# Fitting a minibinder to a gamma carbonic anhydrase family protein

The surface this binder covered is made of loops, with leucine, methionine and phenylalanine lying among charged side chains and exposed backbone. It belongs to a gamma carbonic anhydrase family protein from Actinomycetes.

Target sequence: MLLEHRGARPVVPESAYVAPSAVLCGAVVLGERARILHGAVLTAENGEVRVGADVVVMENALVRSRAGHPAILGDAVLVGPHAHVNGAVAEDEVFIATGASMSPERSRAPGRSCGSTACCT

Starting binder, 66 residues: NSRRVFYELFREMADLLAEGKMDQRASDRLIDKARAARDAAPPDDAVARRMYNMMTTNLTEYIANQ

Structure prediction before any mutation:
Amino acid sequence: MLLEHRGARPVVPESAYVAPSAVLCGAVVLGERARILHGAVLTAENGEVRVGADVVVMENALVRSRAGHPAILGDAVLVGPHAHVNGAVAEDEVFIATGASMSPERSRAPGRSCGSTACCT
Amino acid sequence: NSRRVFYELFREMADLLAEGKMDQRASDRLIDKARAARDAAPPDDAVARRMYNMMTTNLTEYIANQ
């Protein structure tokens, strides 16, 4: 389900898959071949959600922006089931495990975002 | 490396789900590939183990709910 919010609507390339039960709301931009699985919610209530190429967002995951903190998933990031990305940056090829959470506070720590091939738990 | 293989396996899983082609046989094949990738990783590679556990749990639960 693709929803407009404050005049912005999701941008979904033809190569992307968005499951019927997934919700994209507001300024959400998907990369090529992104795969948004059932029950996932991507919401840009304030700011933007950007998703890289070849990203998989698994079942019932939540990806949302916060004021002043866009949510950015690099290329080939894997977001596990029920994970929560909250105004955070995951660099290319980061694995975010089942039920894990990322927040702006974690993203701003020394070393910043989760590096490539890193497991964010 | 085995972690790159896991990313490819998760994308294959997503494609099967999107196409309505995930069944017990496809699930078993993915689990076999995931096991091989886990076994090819160093024994102390916690990330490979977590990716394996995540894939197998997800597939097992999906099949059980069909």
């Amino acid at each position: 389900m693709l929803l407009e919010h404050r005049g912005a609507r999701p941008v979904v390339p033809e190569s992307a898959y968005v499951a019927p039960s997934a919700v994209l709301c507001g300024a959400v931009v998907l990369g090529e071949r992104a795969r948004i699985l059932h029950g996932a919610v991507l919401t840009a209530e304030n700011g933007e959600v950007r998703v890289g190429a070849d990203v998989v967002v698994m079942e019932n995951a939540l990806v949302r922006s916060r004021a002043g903190h866009p949510a950015i998933l690099g290329d080939a990031v894997l977001v596990g089931p029920h994970a929560h990305v909250n105004g955070a940056v995951a660099e290319d090829e980061v694995f975010i495990a089942t039920g894990a959470s990322m927040s702006p506070e974690r993203s701003r720590a020394p070393g910043r975002s989760c590096g490539s091939t890193a497991c964010c738990t | 490396n085995s972690r790159r293989v896991f990313y490819e396996l998760f994308r294959e899983m997503a494609d099967l789900l999107a196409e309505g082609k995930m069944d017990q046989r496809a699930s078993d094949r993915l689990i076999d590939k995931a096991r091989a990738a886990r076994d090819a990783a160093p024994p102390d590679d916690a990330v490979a183990r977590r990716m394996y556990n995540m894939m197998t749990t997800n597939l097992t639960e999906y099949i059980a709910n069909q």

The binder's first and third helices shared the target's hydrophobic M58, L78 and F95, and helix 1 formed salt bridges with target R35 and E93. Each step changed the reference, meaning the best design so far, and its substitutions were carried forward only if they improved on it. All structures and binding outcomes here were computed, and none was measured.

## The two contact helices

Step 1 combined F10Y, R11M and R29E. Binder F10 had rested on target M58 and L78, R11 lay against target D54 and the like-charged R35, and R29, on helix 2, had no lasting contact. The variant was predicted to be a far poorer binder than the reference. It could not be placed reliably on the target, so no contacts explained the loss.

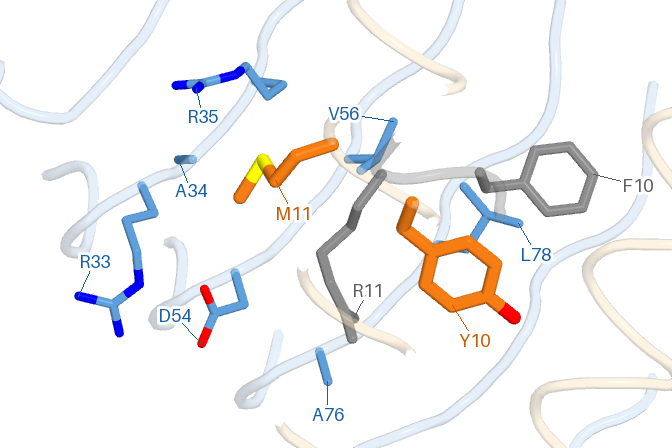
R11M and F10Y near target R35, D54, V56 and L78, with old side chains in gray, new ones in orange and target residues in blue. Dashes in these pictures mark polar contacts in a single prediction; the text goes by what most predictions agree on, which may be fewer bonds.

Step 2 made N58Y on helix 3, where the asparagine had touched target M58. Computed affinity turned out lower. The tyrosine reached target E59 as well, but binder M54 lost target T98, so the larger ring may have disturbed nearby packing in this design.

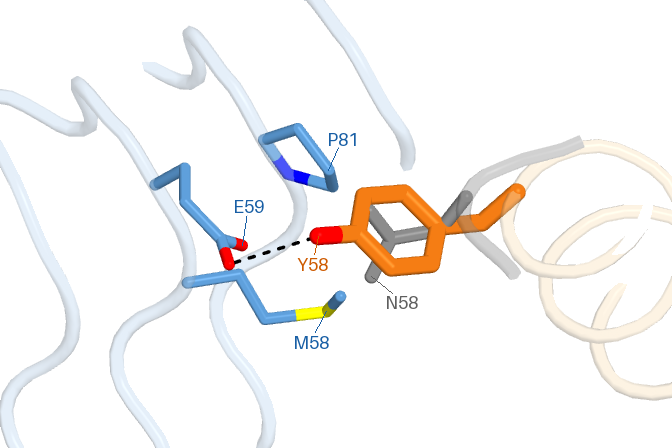
N58Y beside target M58, E59 and P81.

Step 3 brought R4A, V47Y and M51L. Binder R4 had formed the salt bridge with target E93, while M51 sat on target F95 and V47 grazed it. Together they were predicted to leave a far poorer binder. No dependable complex emerged, and the cause remained open.

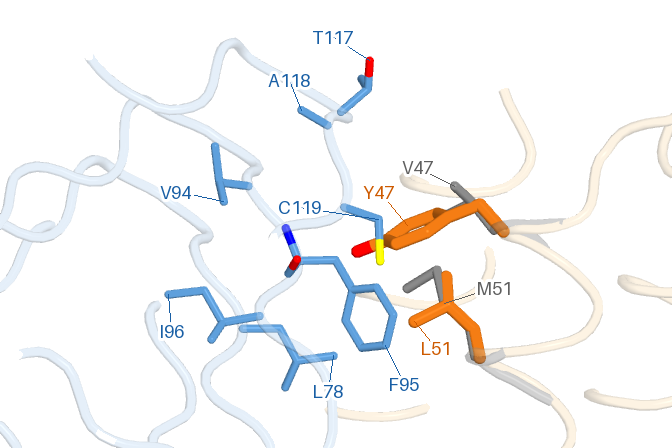
V47Y and M51L laid onto the earlier design's pose, near target L78, F95 and T117.

Step 4 joined Y7H, R11M and N58Y. Binder Y7 had touched target L78, E93 and F95, hydrogen bonding to the backbone of the last two. R11 still met target R35 and D54, and N58 met target M58. The predicted effect on binding was favorable, and this became the reference.

H7 now hydrogen bonded to the backbone of target D54 and leaned on A76. M11 lay across target R35, D54 and V56, and Y58 covered target M58, E59 and P81. Removing a positive charge beside R35 plausibly helped, though this step alone could not divide the credit.

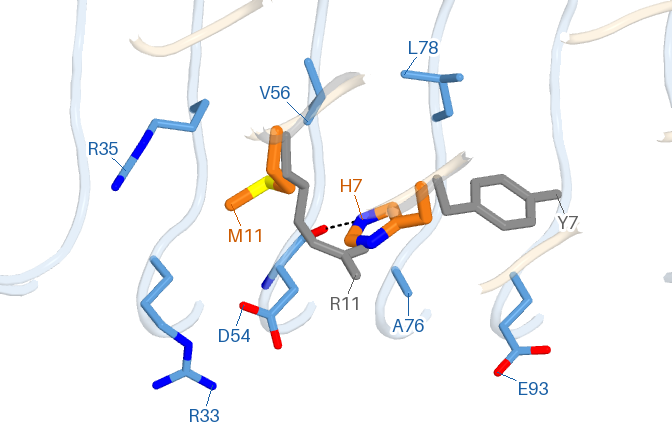
Y7H and R11M among target R35, D54, V56, A76 and E93.

Step 5 made R50G on helix 3, where the arginine had touched target T121. The model rated it a likely better binder, and it was kept. Glycine only brushed target F95. Losing a long charged side chain may have eased the helix's approach, but the contacts showed no clear cause.

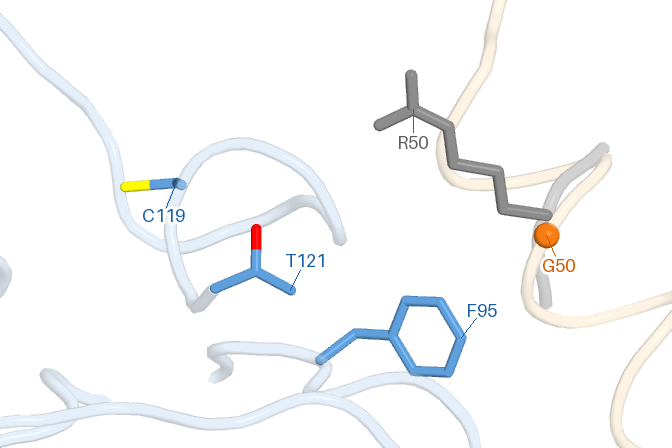
R50G with target F95, C119 and T121.

## Around target R35, D54 and L78

Step 6 was the reversal H7Y, replacing the histidine that met target D54 and A76. Predicted affinity came out far lower. Tyrosine touched target A76, L78 and E93, and its hydrogen bond went to the backbone of E93 instead of D54. The smaller histidine ring apparently suited the backbone around D54 better.

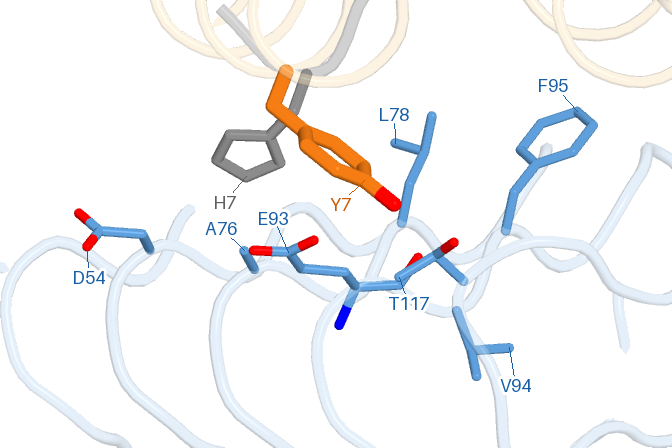
H7Y among target D54, A76, L78 and E93.

Step 7 combined H7R, A18W and M51H. Besides H7's hold on target D54 and A76, A18 had touched target Y17, and M51 target F95. The trio was expected to leave the binder far weaker than the reference.

The binder shifted. R7 formed salt bridges with target D92 and E93, H51 hydrogen bonded to E93, and W18 met target Y17 and R35. Meanwhile F10 lost target M58, and M11 lost target R35 and V56. The new interactions probably failed to repay the lost packing.

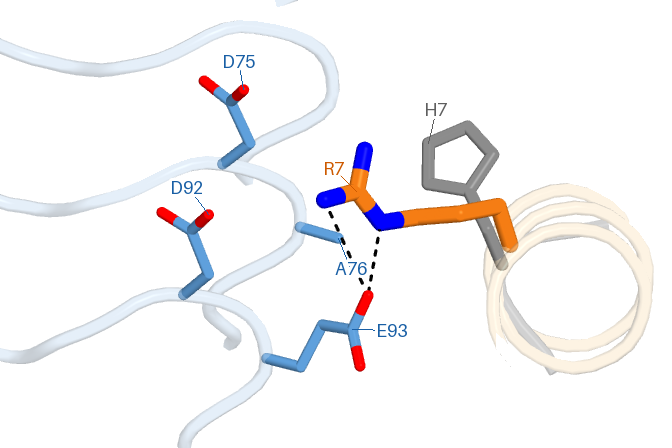
H7R near target A76, D92 and E93, with the old binder laid onto the new pose.

Step 8 made M54L, at a binder methionine that spanned target L78, G80, P81, F95 and A97. The computed effect on binding was roughly neutral, so methionine stayed. Leucine held on to target P81 and F95 and added M58, perhaps offsetting its shorter reach.

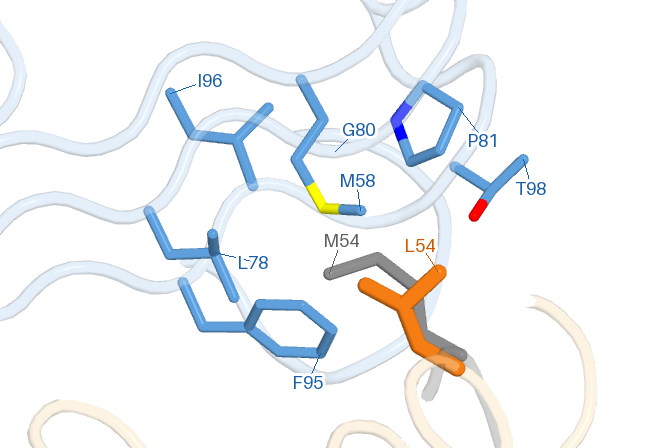
M54L among target M58, L78, P81 and F95.

Step 9 was another reversal, M11R, where methionine had covered target R35, D54 and V56. It was predicted to be a far poorer binder. Arginine gained a salt bridge with target D54 but left R35, and binder H7's backbone hydrogen bond moved from target D54 to A76. A positive charge near R35 and a disturbed H7 likely cost more than the bridge returned.

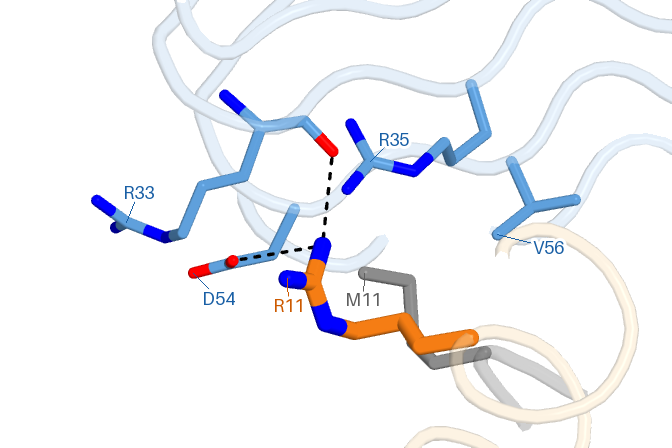
M11R beside target R33, R35, D54 and V56.

Step 10 made D15E, lengthening the acid that paired with target R35. Modelled affinity fell. The salt bridge survived, so the contacts gave no explanation, although the more flexible glutamate may cost more to hold still.

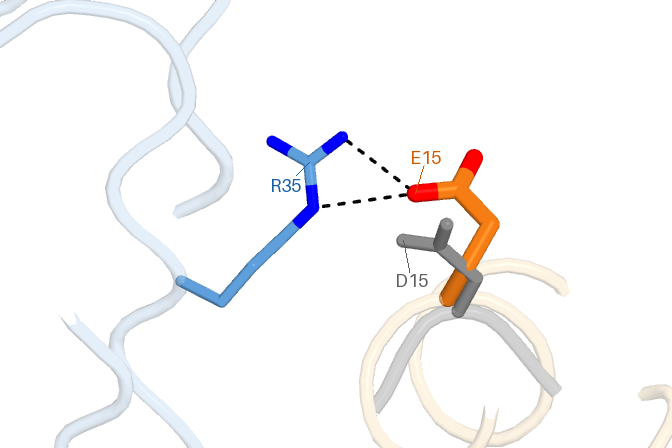
D15E beside target R35.

## The patch at target M58 and E59

Step 11 made Y58H. In the reference, the tyrosine lay on target M58 and E59 and hydrogen bonded to E59. The substitution was predicted to leave binding about unchanged, and was not kept. Histidine made the same contacts, suggesting that either polar ring could serve.

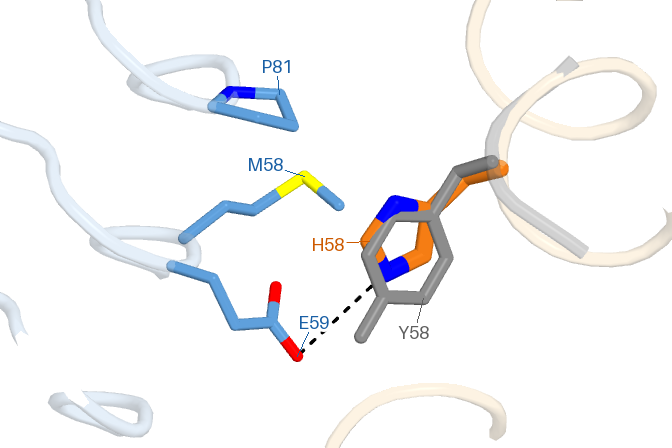
Y58H with target M58, E59 and P81.

Step 12 paired R3G with Y58F, changing that same tyrosine and an arginine that skimmed target E93, V94, F95 and G115. The predicted effect was unfavorable. Phenylalanine kept the packing without the hydrogen bond, G3 made no stable contact, and binder A14 lost target L37. Either substitution could have been responsible.

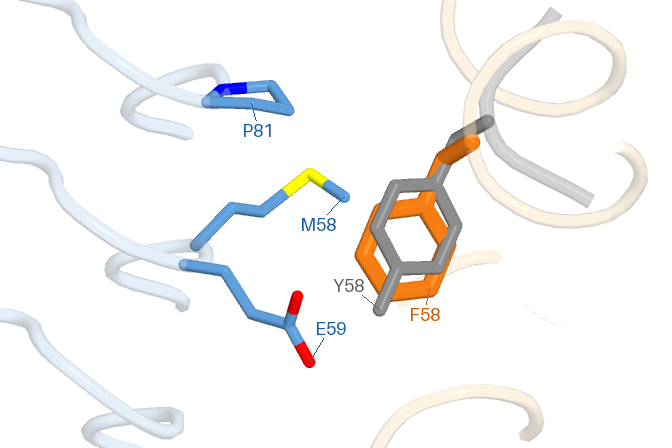
Y58F against target M58, E59 and P81.

Step 13 combined F10Y and V47I. F10 had sat on target M58 and L78, while V47 lightly touched target F95, G115 and S116. The pair was modelled as a likely better binder and became the reference. Y10 kept the same partners and I47 grazed target T117, too little change to explain the gain or assign it.

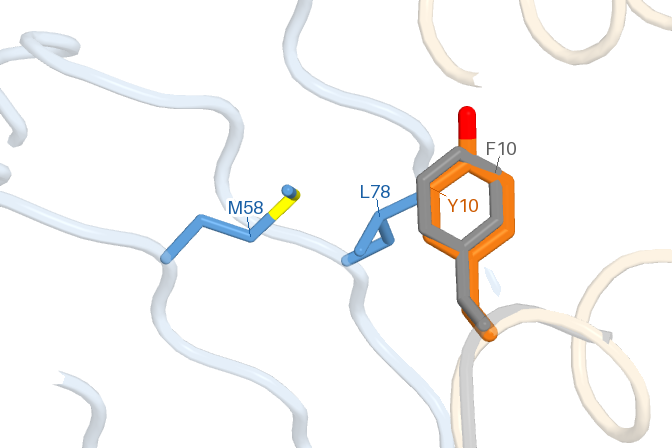
F10Y over target M58 and L78.

## The binder's outlying positions

Step 14 made R29E, reversing a charge on helix 2 that had no steady partner on the target. Predicted affinity turned out higher, and the substitution was kept. E29 had no partner either, but binder R3 gained a hydrogen bond to the backbone of target V94. The benefit was presumably indirect, perhaps through overall charge or helix positioning.

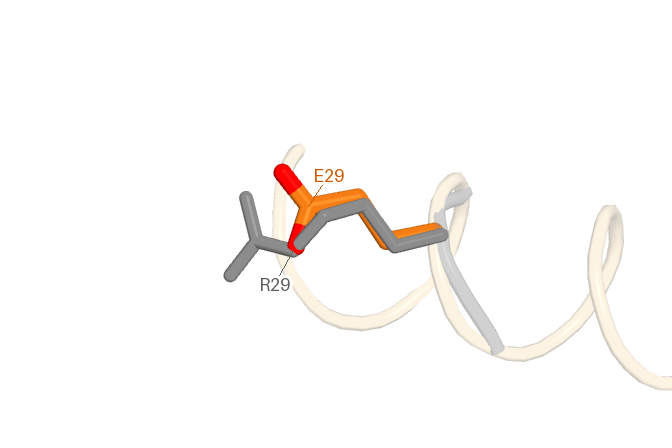
R29E, with no target residue close enough to draw.

Step 15 made M22L in a binder loop that did not engage the target. It was predicted to leave a poorer binder. Leucine also stayed clear, yet R3 lost hydrogen bonds to the backbone of target A76 and V94, hinting at an effect passed through the fold.

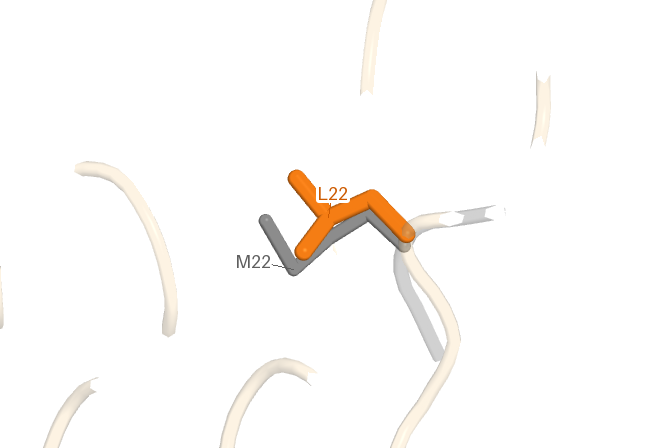
M22L, with no target residue in range.

Step 16 brought V5T, D32G and M55F, one on each helix and none at a regular contact. The computed effect on binding was strongly unfavorable. The new residues stayed off the target, but R3 lost those same bonds and H7 lost one to the backbone of target A76. Glycine can loosen a helix and phenylalanine can crowd a core, though neither was tested alone.

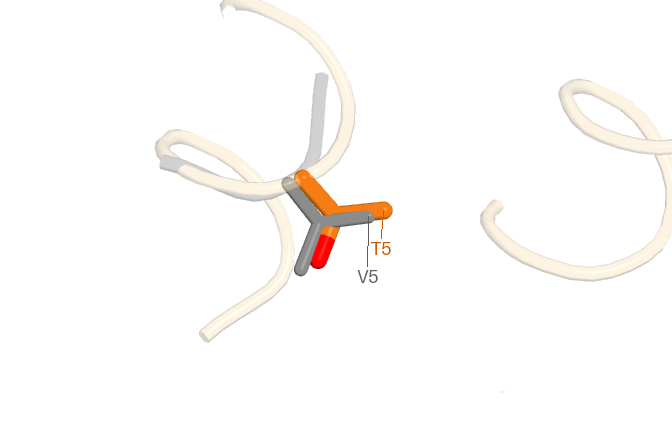
V5T, with no target residue near enough to show.

Step 17 paired E8R with M55F, again replacing residues without lasting target contacts. The prediction was a poorer binder than the reference. Neither new side chain engaged the target, but R3 traded its backbone bonds at target A76, E93 and V94 for one at G111. M55F was common to both losses, which made it a suspect without proving it the cause.

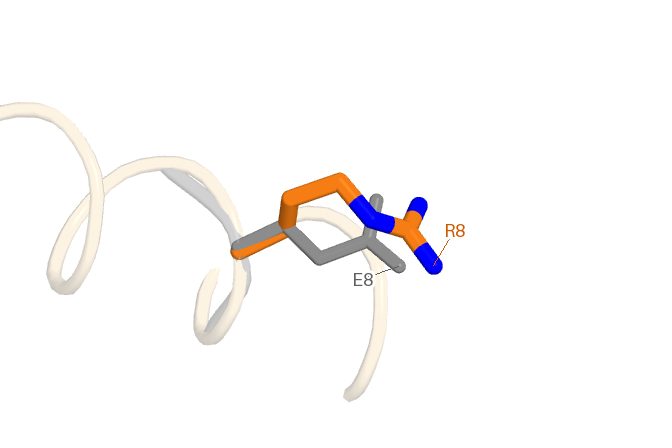
E8R, with no target residue within drawing distance.

Step 18 made Y62H late in helix 3, where tyrosine had no consistent target contact. Computed affinity was about unchanged, and tyrosine stayed. Histidine found no partner either, and binder Y58 lost target P81 at little apparent cost.

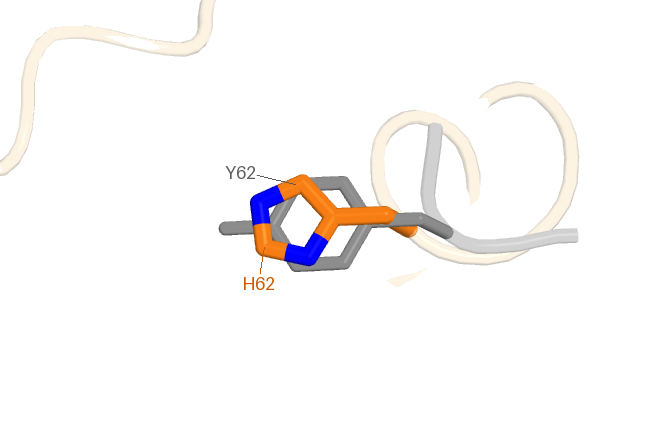
Y62H, with no nearby target residue to draw.

Step 19 made E19Q, neutralizing a helix 1 glutamate that had no firm contact with the target. It was predicted to leave the binder weaker. Glutamine likewise made none, so the contacts did not explain the result.

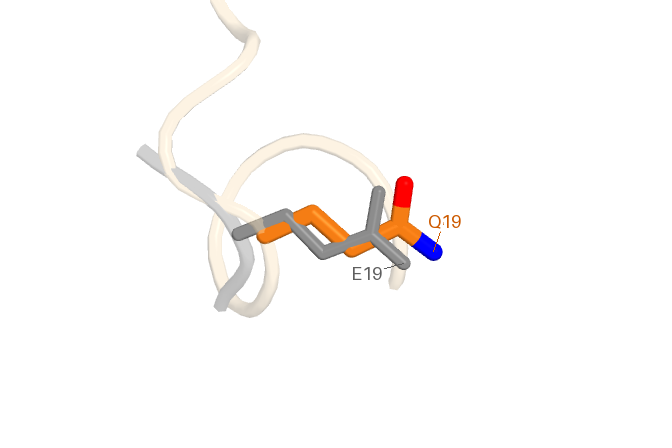
E19Q, with no target residue close enough to appear.

## The whole interface

The best design was the reference from step 14, carrying Y7H, F10Y, R11M, R29E, V47I, R50G and N58Y. It was predicted to bind far better than the start, with a confidently modelled interface.

Final sequence: NSRRVFHELYMEMADLLAEGKMDQRASDELIDKARAARDAAPPDDAIARGMYNMMTTYLTEYIANQ

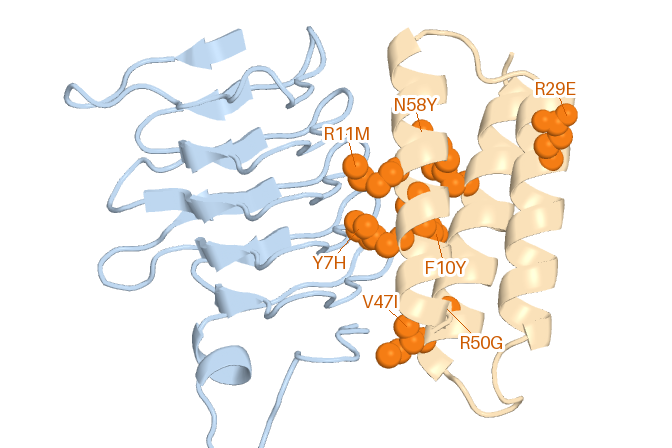
The final complex, with the target in pale blue, the binder in pale orange and side chains that differ from the start as orange spheres.

On helix 1, the predictions most clearly favored histidine at 7, bonding to the backbone of target D54 and A76, and uncharged methionine at 11, lying across target R35, D54 and V56. They preferred aspartate to glutamate at 15 for pairing with R35. The best design also kept an aromatic ring at 10 on target M58 and L78, and arginines at 3 and 4 for target E93 and the nearby backbone.

On helix 3, the favored design placed hydrophobic side chains at 51 and 54 over target F95, glycine at 50, and a hydrogen-bonding ring at 58 beside target E59. Away from the interface, the predictions preferred glutamates at 19 and 29 and methionine at 22.

They argued against tyrosine at 7, arginine at 11 and, less certainly, phenylalanine at 55 or new salt bridges gained at the expense of packing. These preferences depended on context: F10Y, R11M and R29E fared badly together in the starting binder, yet all three belonged to the design with the best predicted binding.